The target is a microsomal glutathione S-transferase 2-like protein from Pteriomorphia: MPVELKDIALLGGVSVAHAWQLGKFARRVGAARGKFKVKYPAISGNEEFERYYRAQMNSLEFFPIFSTSLWMSGLFFHQVPAAIAGVVYIYARNRYFNGYIVSVEDRLPGFKLGVRCIMAMFGMFLLGAGHLAVETFAGINIREQYLQQYLKF

The starting design is a 76-residue minibinder: DDDDDDEEEEFQEKFHRMMQKMQFQFQKLFILLVALKKSSDDGGDPGTRKKLLKLFFKLFFEALKSLFKVMFFFDN

Structure prediction before any mutation:
């Protein structure tokens, strides 16, 4: 059956929301340059600014993993639980950023939650892929049984 | 031993390597799923489809094991 827009609308919405979140992080890092007197193109020399910069960069580094797990889990399993995990991930990344700018240790609760969201989405993909593999095997068997029953070639 | 110096940086590097391994496993599973689907649709050799299915589930359980390792990585 073809994929309809209603079946992926939540995944799209979460994707746009996360892209906006990443833009917000970039703007917060830009504002931090003024606050901590860190001129372009420097990325070091002030430890507080470095935490802002690292919080943004880690979030960008995880974007491909998040995006892939969101869409694979949503398409191969179900868009609703995948989108829920995606929304929790957006919350987790906001907590990660806000924690990291306070201290290195305070980044961990948001980071841990974000990883668990990604693992949940990976698990959803595994279930969907396993189901598809079994369906393919059963479909092959059904077609062969039908041909043998109705056709004597 | 040197376990105290291993802590924060080695811990994060190990986590990153575990995530990279899982990404590779999932990429392989996706490619194999596509190959299995094409073999089924094109009426390919039944022996080949059986081999592909066996390989798929072998990798499936390896990926599942990796997933549980990462899920519980922060608990110990």
């Amino acid at each position: 059956m073809p994929v309809e827009l209603k079946d992926i609308a939540l995944l799209g919405g979460v994707s746009v929301a996360h892209a906006w979140q990443l833009g917000k992080f970039a703007r917060r890092v830009g504002a931090a340059r003024g606050k901590f007197k860190v001129k372009y193109p420097a990325i070091s020399g002030n430890e507080e600014f470095e935490r802002y910069y690292r919080a943004q960069m880690n979030s960008l580094e995880f974007f491909p993993i998040f995006s892939t797990s969101l869409w694979m889990s949503g398409l191969f399993f179900h868009q609703v639980p995948a989108a829920i995990a995606g929304v929790v991930y957006i919350y987790a990344r906001n907590r990660y950023f806000n924690g990291y700018i306070v201290s290195v240790e305070d980044r961990l609760p948001g980071f841990k939650l974000g990883v668990r969201c990604i693992m949940a989405m990976f698990g959803m993909f595994l279930l969907g892929a396993g189901h598809l593999a079994v369906e393919t095997f059963a479909g092959i068997n059904i077609r062969e049984q039908y041909l043998q029953q109705y056709l004597k070639f | 031993d040197d376990d105290d110096d291993d802590e924060e940086e080695e811990f994060q590097e190990k986590f990153h390597r575990m995530m990279q391994k899982m990404q590779f496993q999932f990429q392989k599973l996706f490619i194999l799923l596509v190959a299995l689907k094409k073999s089924s649709d094109d009426g390919g050799d039944p022996g080949t489809r059986k081999k592909l299915l066996k390989l798929f589930f072998k990798l499936f359980f390896e990926a599942l094991k990796s997933l549980f390792k990462v899920m519980f990585f922060f608990d110990n």

The site is helical and largely hydrophobic, running from target Arg107 and Phe111 past Met119 and Phe122 to Ala133 and Phe137. Two binder helices lie along it. None of these binders has been made or assayed; structures and binding effects alike are computed. Each design mutates the running best, initially the starting binder, and only predicted improvements carry forward.

Leu36Ala shortens a first-helix residue that touches target Ala133. If tested, it should come out about level with the running best. The alanine meets target Phe137 instead, perhaps trading one small contact for another.

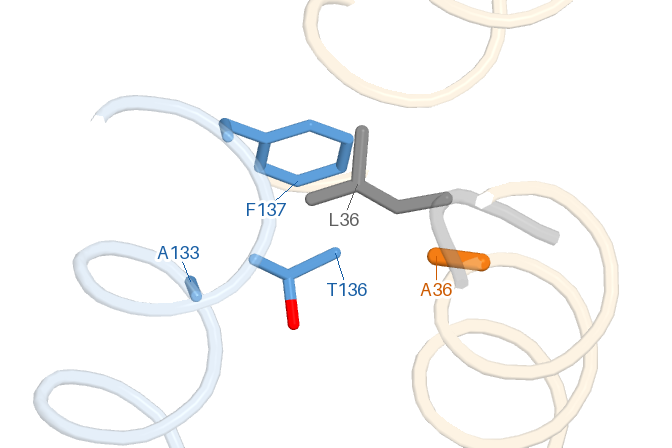
Leu36Ala beside target Ala133, Thr136 and Phe137, with the old side chain gray, the new one orange and target residues blue. Each close-up shows one of several predicted models, with close polar atoms joined by dashes; the discussion ignores those that don't recur across predictions.

Phe26Lys replaces a first-helix ring lying against target Phe122, Phe125 and Leu126. This variant is predicted to be a far stronger binder and becomes the running best. Lysine still touches both phenylalanines and hydrogen-bonds to target Thr68, Ser69 and the Ile65 backbone. Binder Gln23 and Leu29 also gain contacts, so removing the bulky ring may let the helix settle.

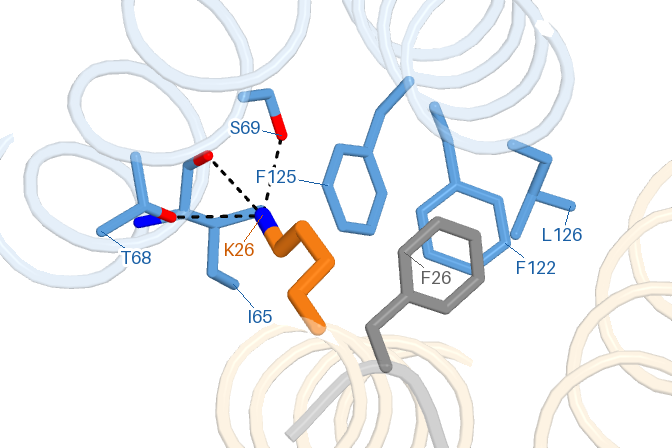
Phe26Lys among target Ile65, Thr68, Ser69, Phe122 and Phe125.

Leu67Phe enlarges a second-helix residue resting on target Met119 and Phe122. Computed against the running best, the outcome is essentially flat. The ring adds target Gly123, but binder Ala63 loses its contacts, possibly cancelling the gain.

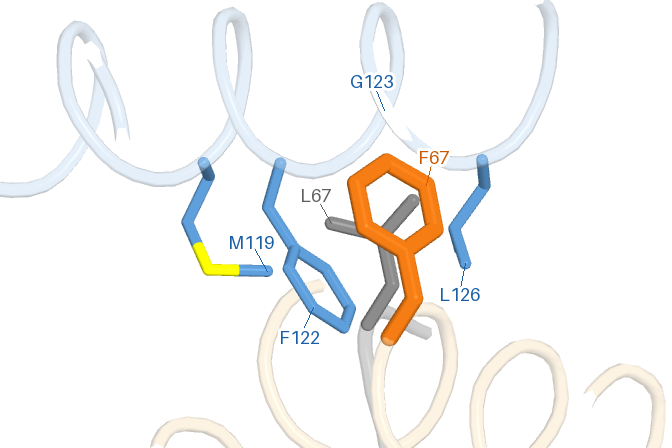
Leu67Phe near target Met119, Phe122 and Gly123.

Leu29Asp and Leu53Phe change leucines that touch target Phe125 and Phe137, respectively. The variant shows greatly reduced predicted binding. No reliable bound arrangement emerges; burying a carboxylate against an aromatic surface is a plausible cause.

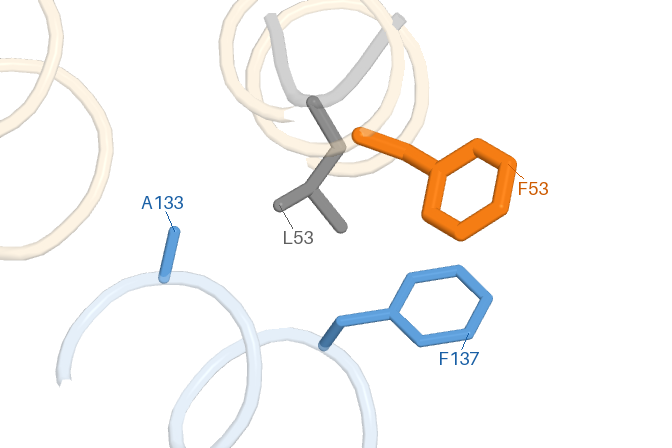
Leu53Phe from the double mutant, overlaid on the earlier pose beside target Ala133 and Phe137.

Leu53Phe alone changes the second-helix contact with target Phe137. It is predicted to stabilize the complex and is kept. The ring also reaches target Val134, while binder Leu33 and Leu36 gain target Ala133, so this end may seat better overall. The result points to Asp29 as the previous design's liability.

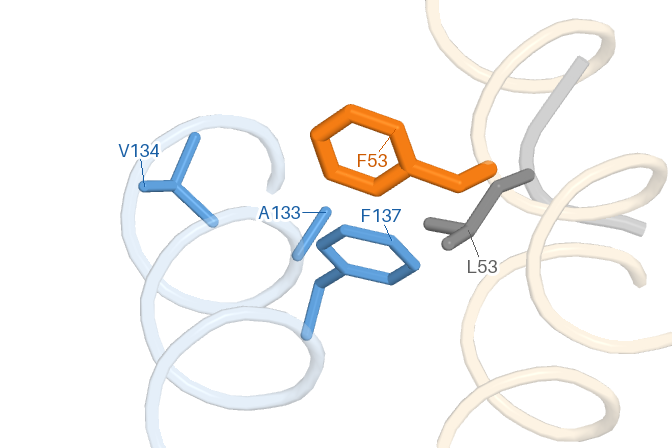
Leu53Phe beside target Ala133, Val134 and Phe137.

Phe56Leu removes a second-helix ring covering target Ala129, Gly130 and Ala133. It should come out far behind the running best. Leucine retains only Ala133, and neighboring binder Phe57 loses its contacts too. These small target residues form a shallow patch, and this version of the binder seems to depend on covering it.

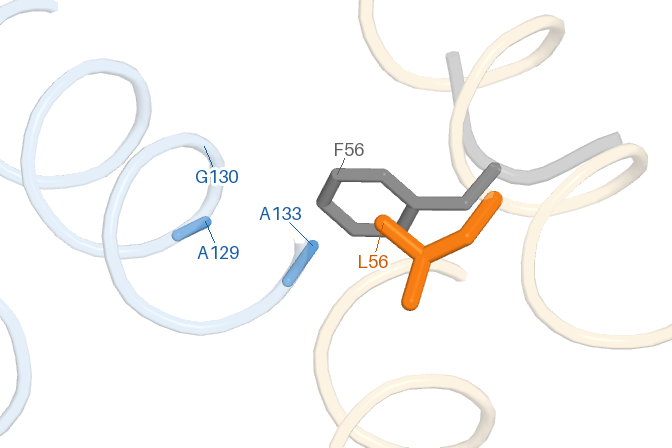
Phe56Leu over target Ala129, Gly130 and Ala133.

Gln23Met replaces a first-helix amide that touches target Ile65 and hydrogen-bonds to Thr68. The variant is expected to be about equally effective. Methionine lies against target Pro64, Ile65 and Thr68, and this nonpolar contact apparently offsets the lost bond.

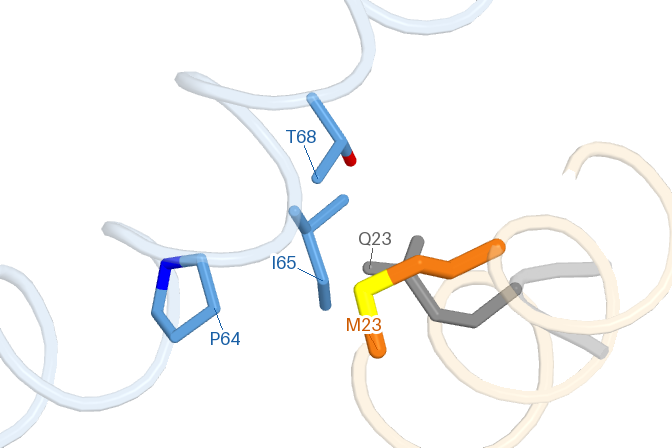
Gln23Met near target Pro64, Ile65 and Thr68.

Gln12Glu and Met19Leu alter the first helix, where the glutamine grazes target Arg107 and the methionine touches Ile65 and Met119. The computed outcome is positive for binding, and both carry forward. Glutamate forms a salt bridge with target Arg107, hydrogen-bonds to Tyr96 and touches Phe111; leucine nestles among target Phe62, Ile65, Val115 and Ile118. Charge pairing, snugger packing or both could be responsible.

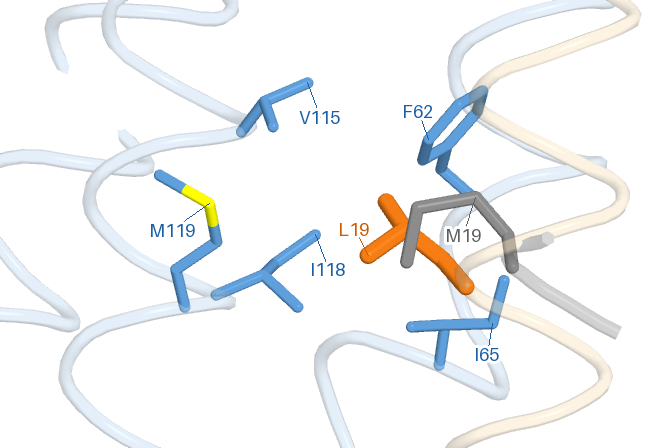
Met19Leu among target Phe62, Ile65, Val115, Ile118 and Met119.

Leu19Ile reshapes the leucine in that hydrophobic cluster, while Ala63Pro changes a contact with target Phe122. The variant shows sharply reduced binding in the prediction, with no dependable placement. Proline lacks the backbone hydrogen a helix needs and probably disrupts the second helix, though isoleucine may contribute.

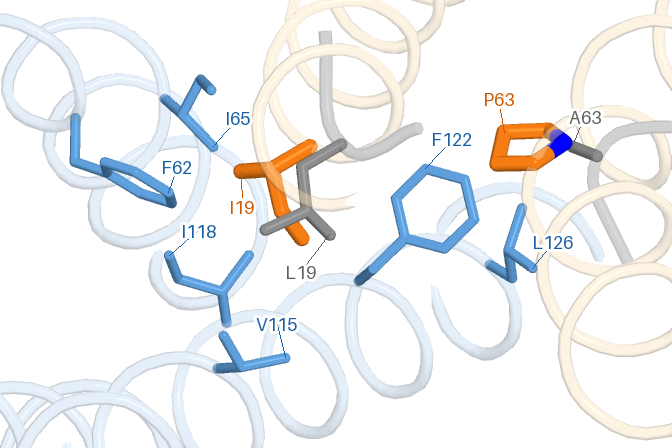
Leu19Ile and Ala63Pro overlaid on the earlier pose, near target Phe62, Ile65, Ile118 and Phe122.

Phe60Tyr adds a hydroxyl to a second-helix ring lying on target Leu126 and Gly130. It leaves the modelled complex about as stable. Tyrosine keeps both contacts and hydrogen-bonds to the Leu126 backbone, which may merely repay the cost of taking the hydroxyl out of water.

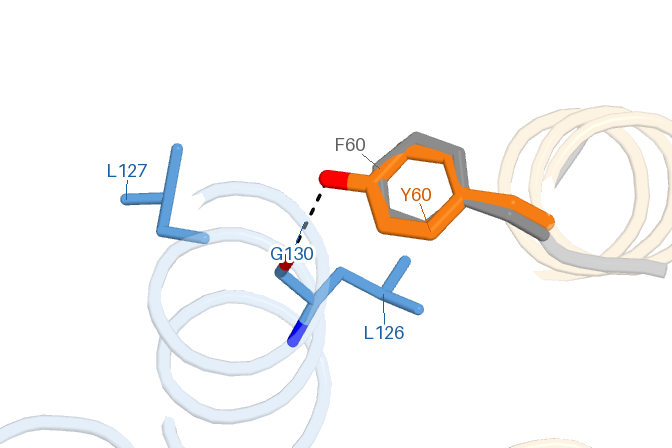
Phe60Tyr beside target Leu126, Leu127 and Gly130.

Phe11Tyr, Lys26Leu, Phe53Ile and Leu64Met come together. Binder Phe11 touches target Leu108, Phe111 and Lys112; Lys26 hydrogen-bonds to target Thr68 and Ser69; Phe53 meets target Val134 and Phe137; and Leu64 meets target Leu126. If tested, the design should roughly match the running best. The Leu108 and Val134 contacts disappear along with the lysine's bonds, while Leu26 stays against target Met72, Phe122 and Phe125. Those bonds thus look dispensable, although opposing effects could be hidden.

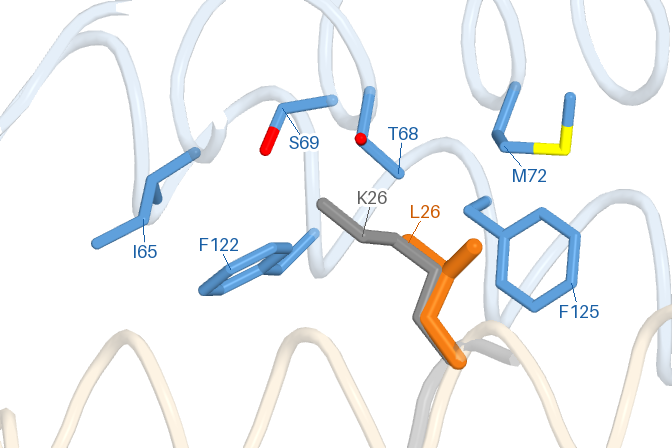
Lys26Leu among target Thr68, Ser69, Met72, Phe122 and Phe125.

Gln23Arg and Phe56Lys replace a hydrogen-bond partner of target Thr68 and the ring over target Ala129, Gly130 and Ala133. This variant is predicted to be a far weaker binder. It finds no convincing position, perhaps because that nonpolar patch cannot satisfy lysine's charge, though arginine may share the blame.

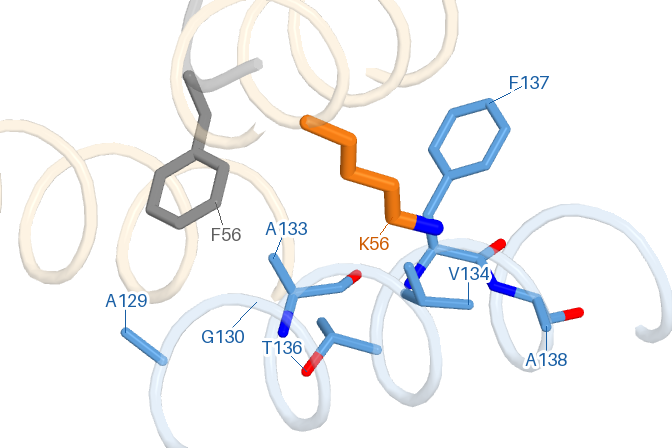
Phe56Lys overlaid on the earlier pose, near target Ala129, Gly130, Ala133 and Phe137.

Phe57Ala removes a ring from target Gly130, Ala133 and Val134, and Leu64Trp enlarges a residue touching target Leu126. Computed against the running best, binding is about flat. Alanine makes no lasting contact, while tryptophan spans target Leu126 and Leu127. Either the changes compensate or neither matters much.

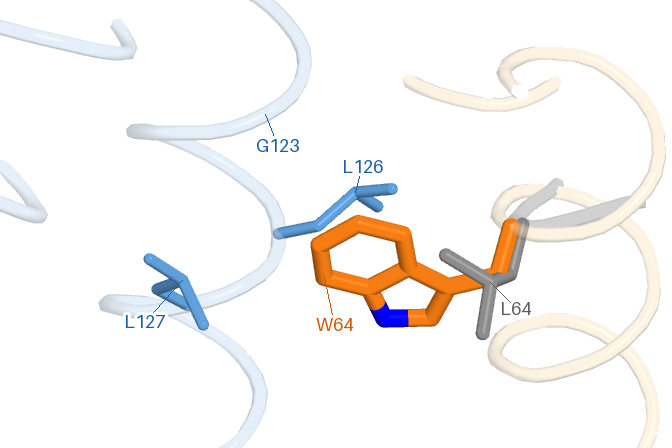
Leu64Trp beside target Gly123, Leu126 and Leu127.

Phe53Tyr changes the ring on target Val134 and Phe137, and Leu64Ala trims the contact with target Leu126. The variant shows essentially unchanged predicted binding. Tyrosine keeps only Phe137 and alanine just brushes Leu126, suggesting that neither the Val134 contact nor bulk at binder position 64 is essential.

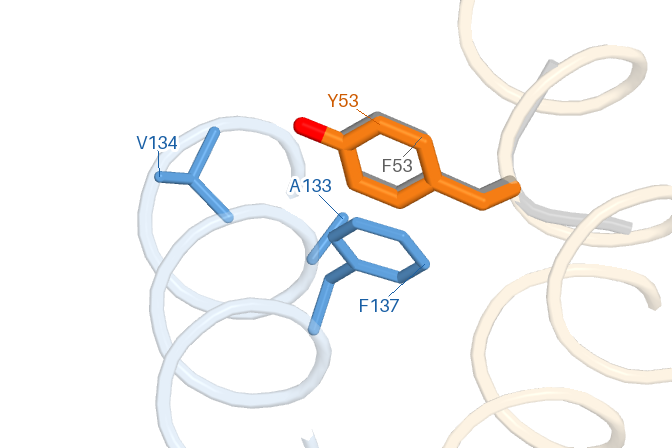
Phe53Tyr near target Ala133, Val134 and Phe137.

Phe30Ile and Ser40Lys alter the first helix, where the ring touches target Met72 and Phe76 and the serine touches Ile140. The pair is predicted to stabilize the complex and is kept. Both retain their partners, with isoleucine adding target Phe125 and lysine adding target Thr136. A compact branched side chain may fit better, or lysine's long stem may extend the interface.

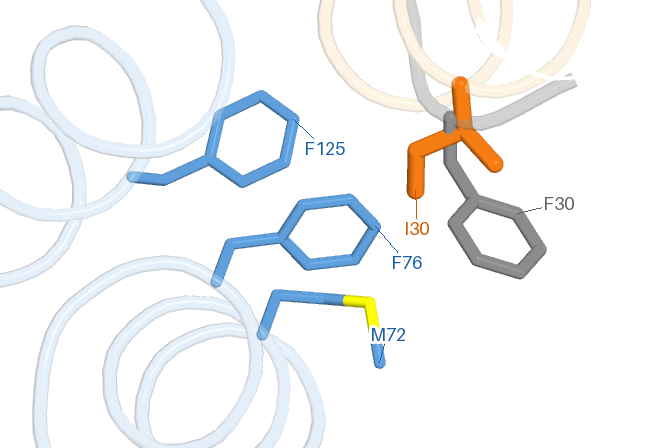
Phe30Ile among target Met72, Phe76 and Phe125.

Lys40Arg changes that contact with target Thr136 and Ile140, and Ala63Pro replaces the alanine against target Phe122 and Leu126. The design should fall far behind the running best. No trustworthy complex emerges. Both designs containing Pro63 behave this way, which suggests helix distortion, although proline is never tried alone.

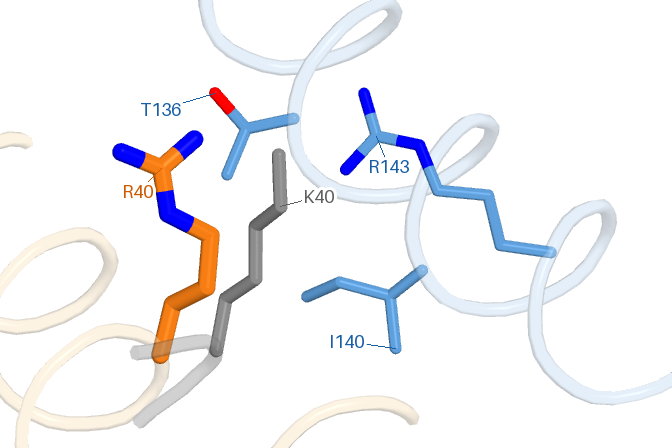
Lys40Arg overlaid on the earlier pose, beside target Thr136, Ile140 and Arg143.

Phe15Leu, Gln23Leu, Lys26Ala and Phe74Val span both helices. Binder Phe15 touches target Phe111 and Val115; Gln23 and Lys26 hydrogen-bond to target Thr68 and Ser69, respectively; and Phe74 meets target Lys112, Val115 and Arg116. The variant is predicted to be a stronger binder, and all four carry forward. Leu15 keeps the same partners, Leu23 rests on target Ile65 and Thr68, and Ala26 on target Met72 and Phe125. Val74 releases target Arg116, which forms a salt bridge with binder Asp75. Compact nonpolar residues and the restored charge pair may both help, but no single mutation can be credited.

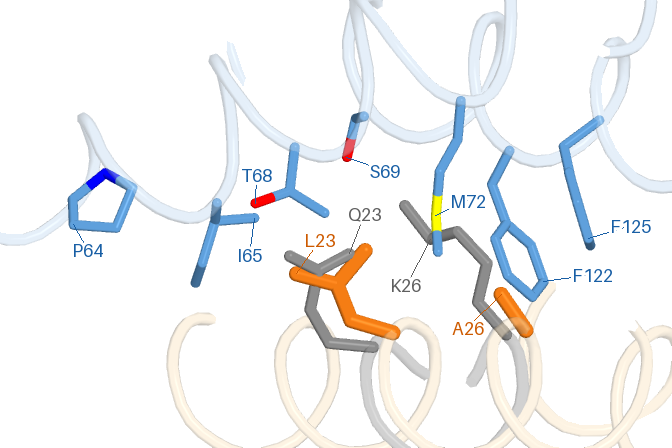
Lys26Ala and Gln23Leu among target Ile65, Thr68, Ser69, Met72 and Phe125.

Gln27Lys, Phe56Leu, Phe57Leu and Asp75Glu change a glancing contact with target Met72, the rings over target Ala129, Gly130, Ala133 and Val134, and the partner of target Arg116. The computed outcome is roughly flat. Glutamate preserves the salt bridge, Leu56 touches only target Ala133, and Lys27 and Leu57 have no persistent partners. The contacts do not explain why Phe56Leu is tolerated here; accompanying or intervening mutations may compensate.

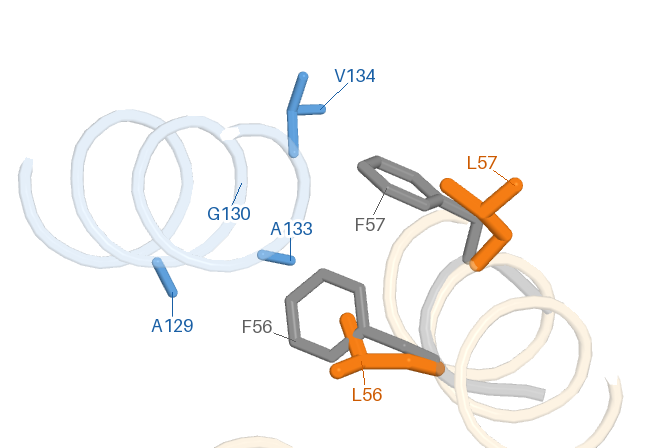
Phe56Leu and Phe57Leu over target Ala129, Gly130, Ala133 and Val134.

Glu8Pro changes a loop residue with no stable contact, and Leu67Phe enlarges the residue on target Met119 and Phe122. The variant shows little change in predicted binding. Proline stays off the interface, probably harmless outside a helix. The ring keeps leucine's partners, so its extra bulk seems to add little.

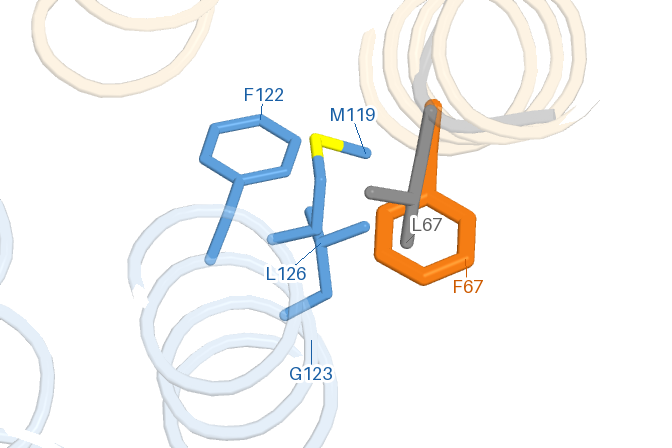
Leu67Phe beside target Met119, Phe122, Gly123 and Leu126.

The best design overall, predicted to bind far better than the start, carries Gln12Glu, Phe15Leu, Met19Leu, Gln23Leu, Phe26Ala, Phe30Ile, Ser40Lys, Leu53Phe and Phe74Val: DDDDDDEEEEFEEKLHRMLQKMLFQAQKLIILLVALKKSKDDGGDPGTRKKLFKLFFKLFFEALKSLFKVMFFVDN

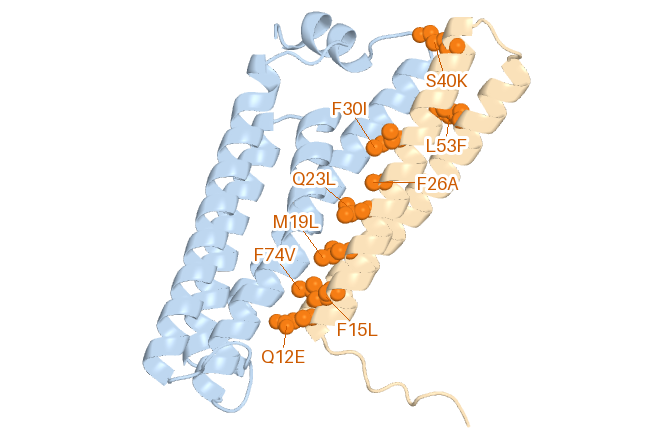
The final complex, with the target pale blue, the binder pale orange and side chains that differ from the start as orange spheres.

Against this target, the predictions favor a long hydrophobic face with charge pairs at one end: binder Glu12 with target Arg107, and an acid at binder position 75 with target Arg116. On the binder's first helix they favor aliphatic residues at 15, 19, 23, 29 and 30, though most of that evidence comes from combined mutations. The clearest single gain comes from replacing phenylalanine at 26, where lysine, leucine and alanine are all accommodated.

On the second helix, the predictions favor aromatic rings at 53, 56 and 60, covering the target from Leu126 to Phe137, while binder positions 57, 64 and 67 tolerate changes in size. They argue against charge at 29 and probably 56, and against proline at 63. Shrinking Phe56 is risky, since its predicted cost appears to depend on the rest of the binder.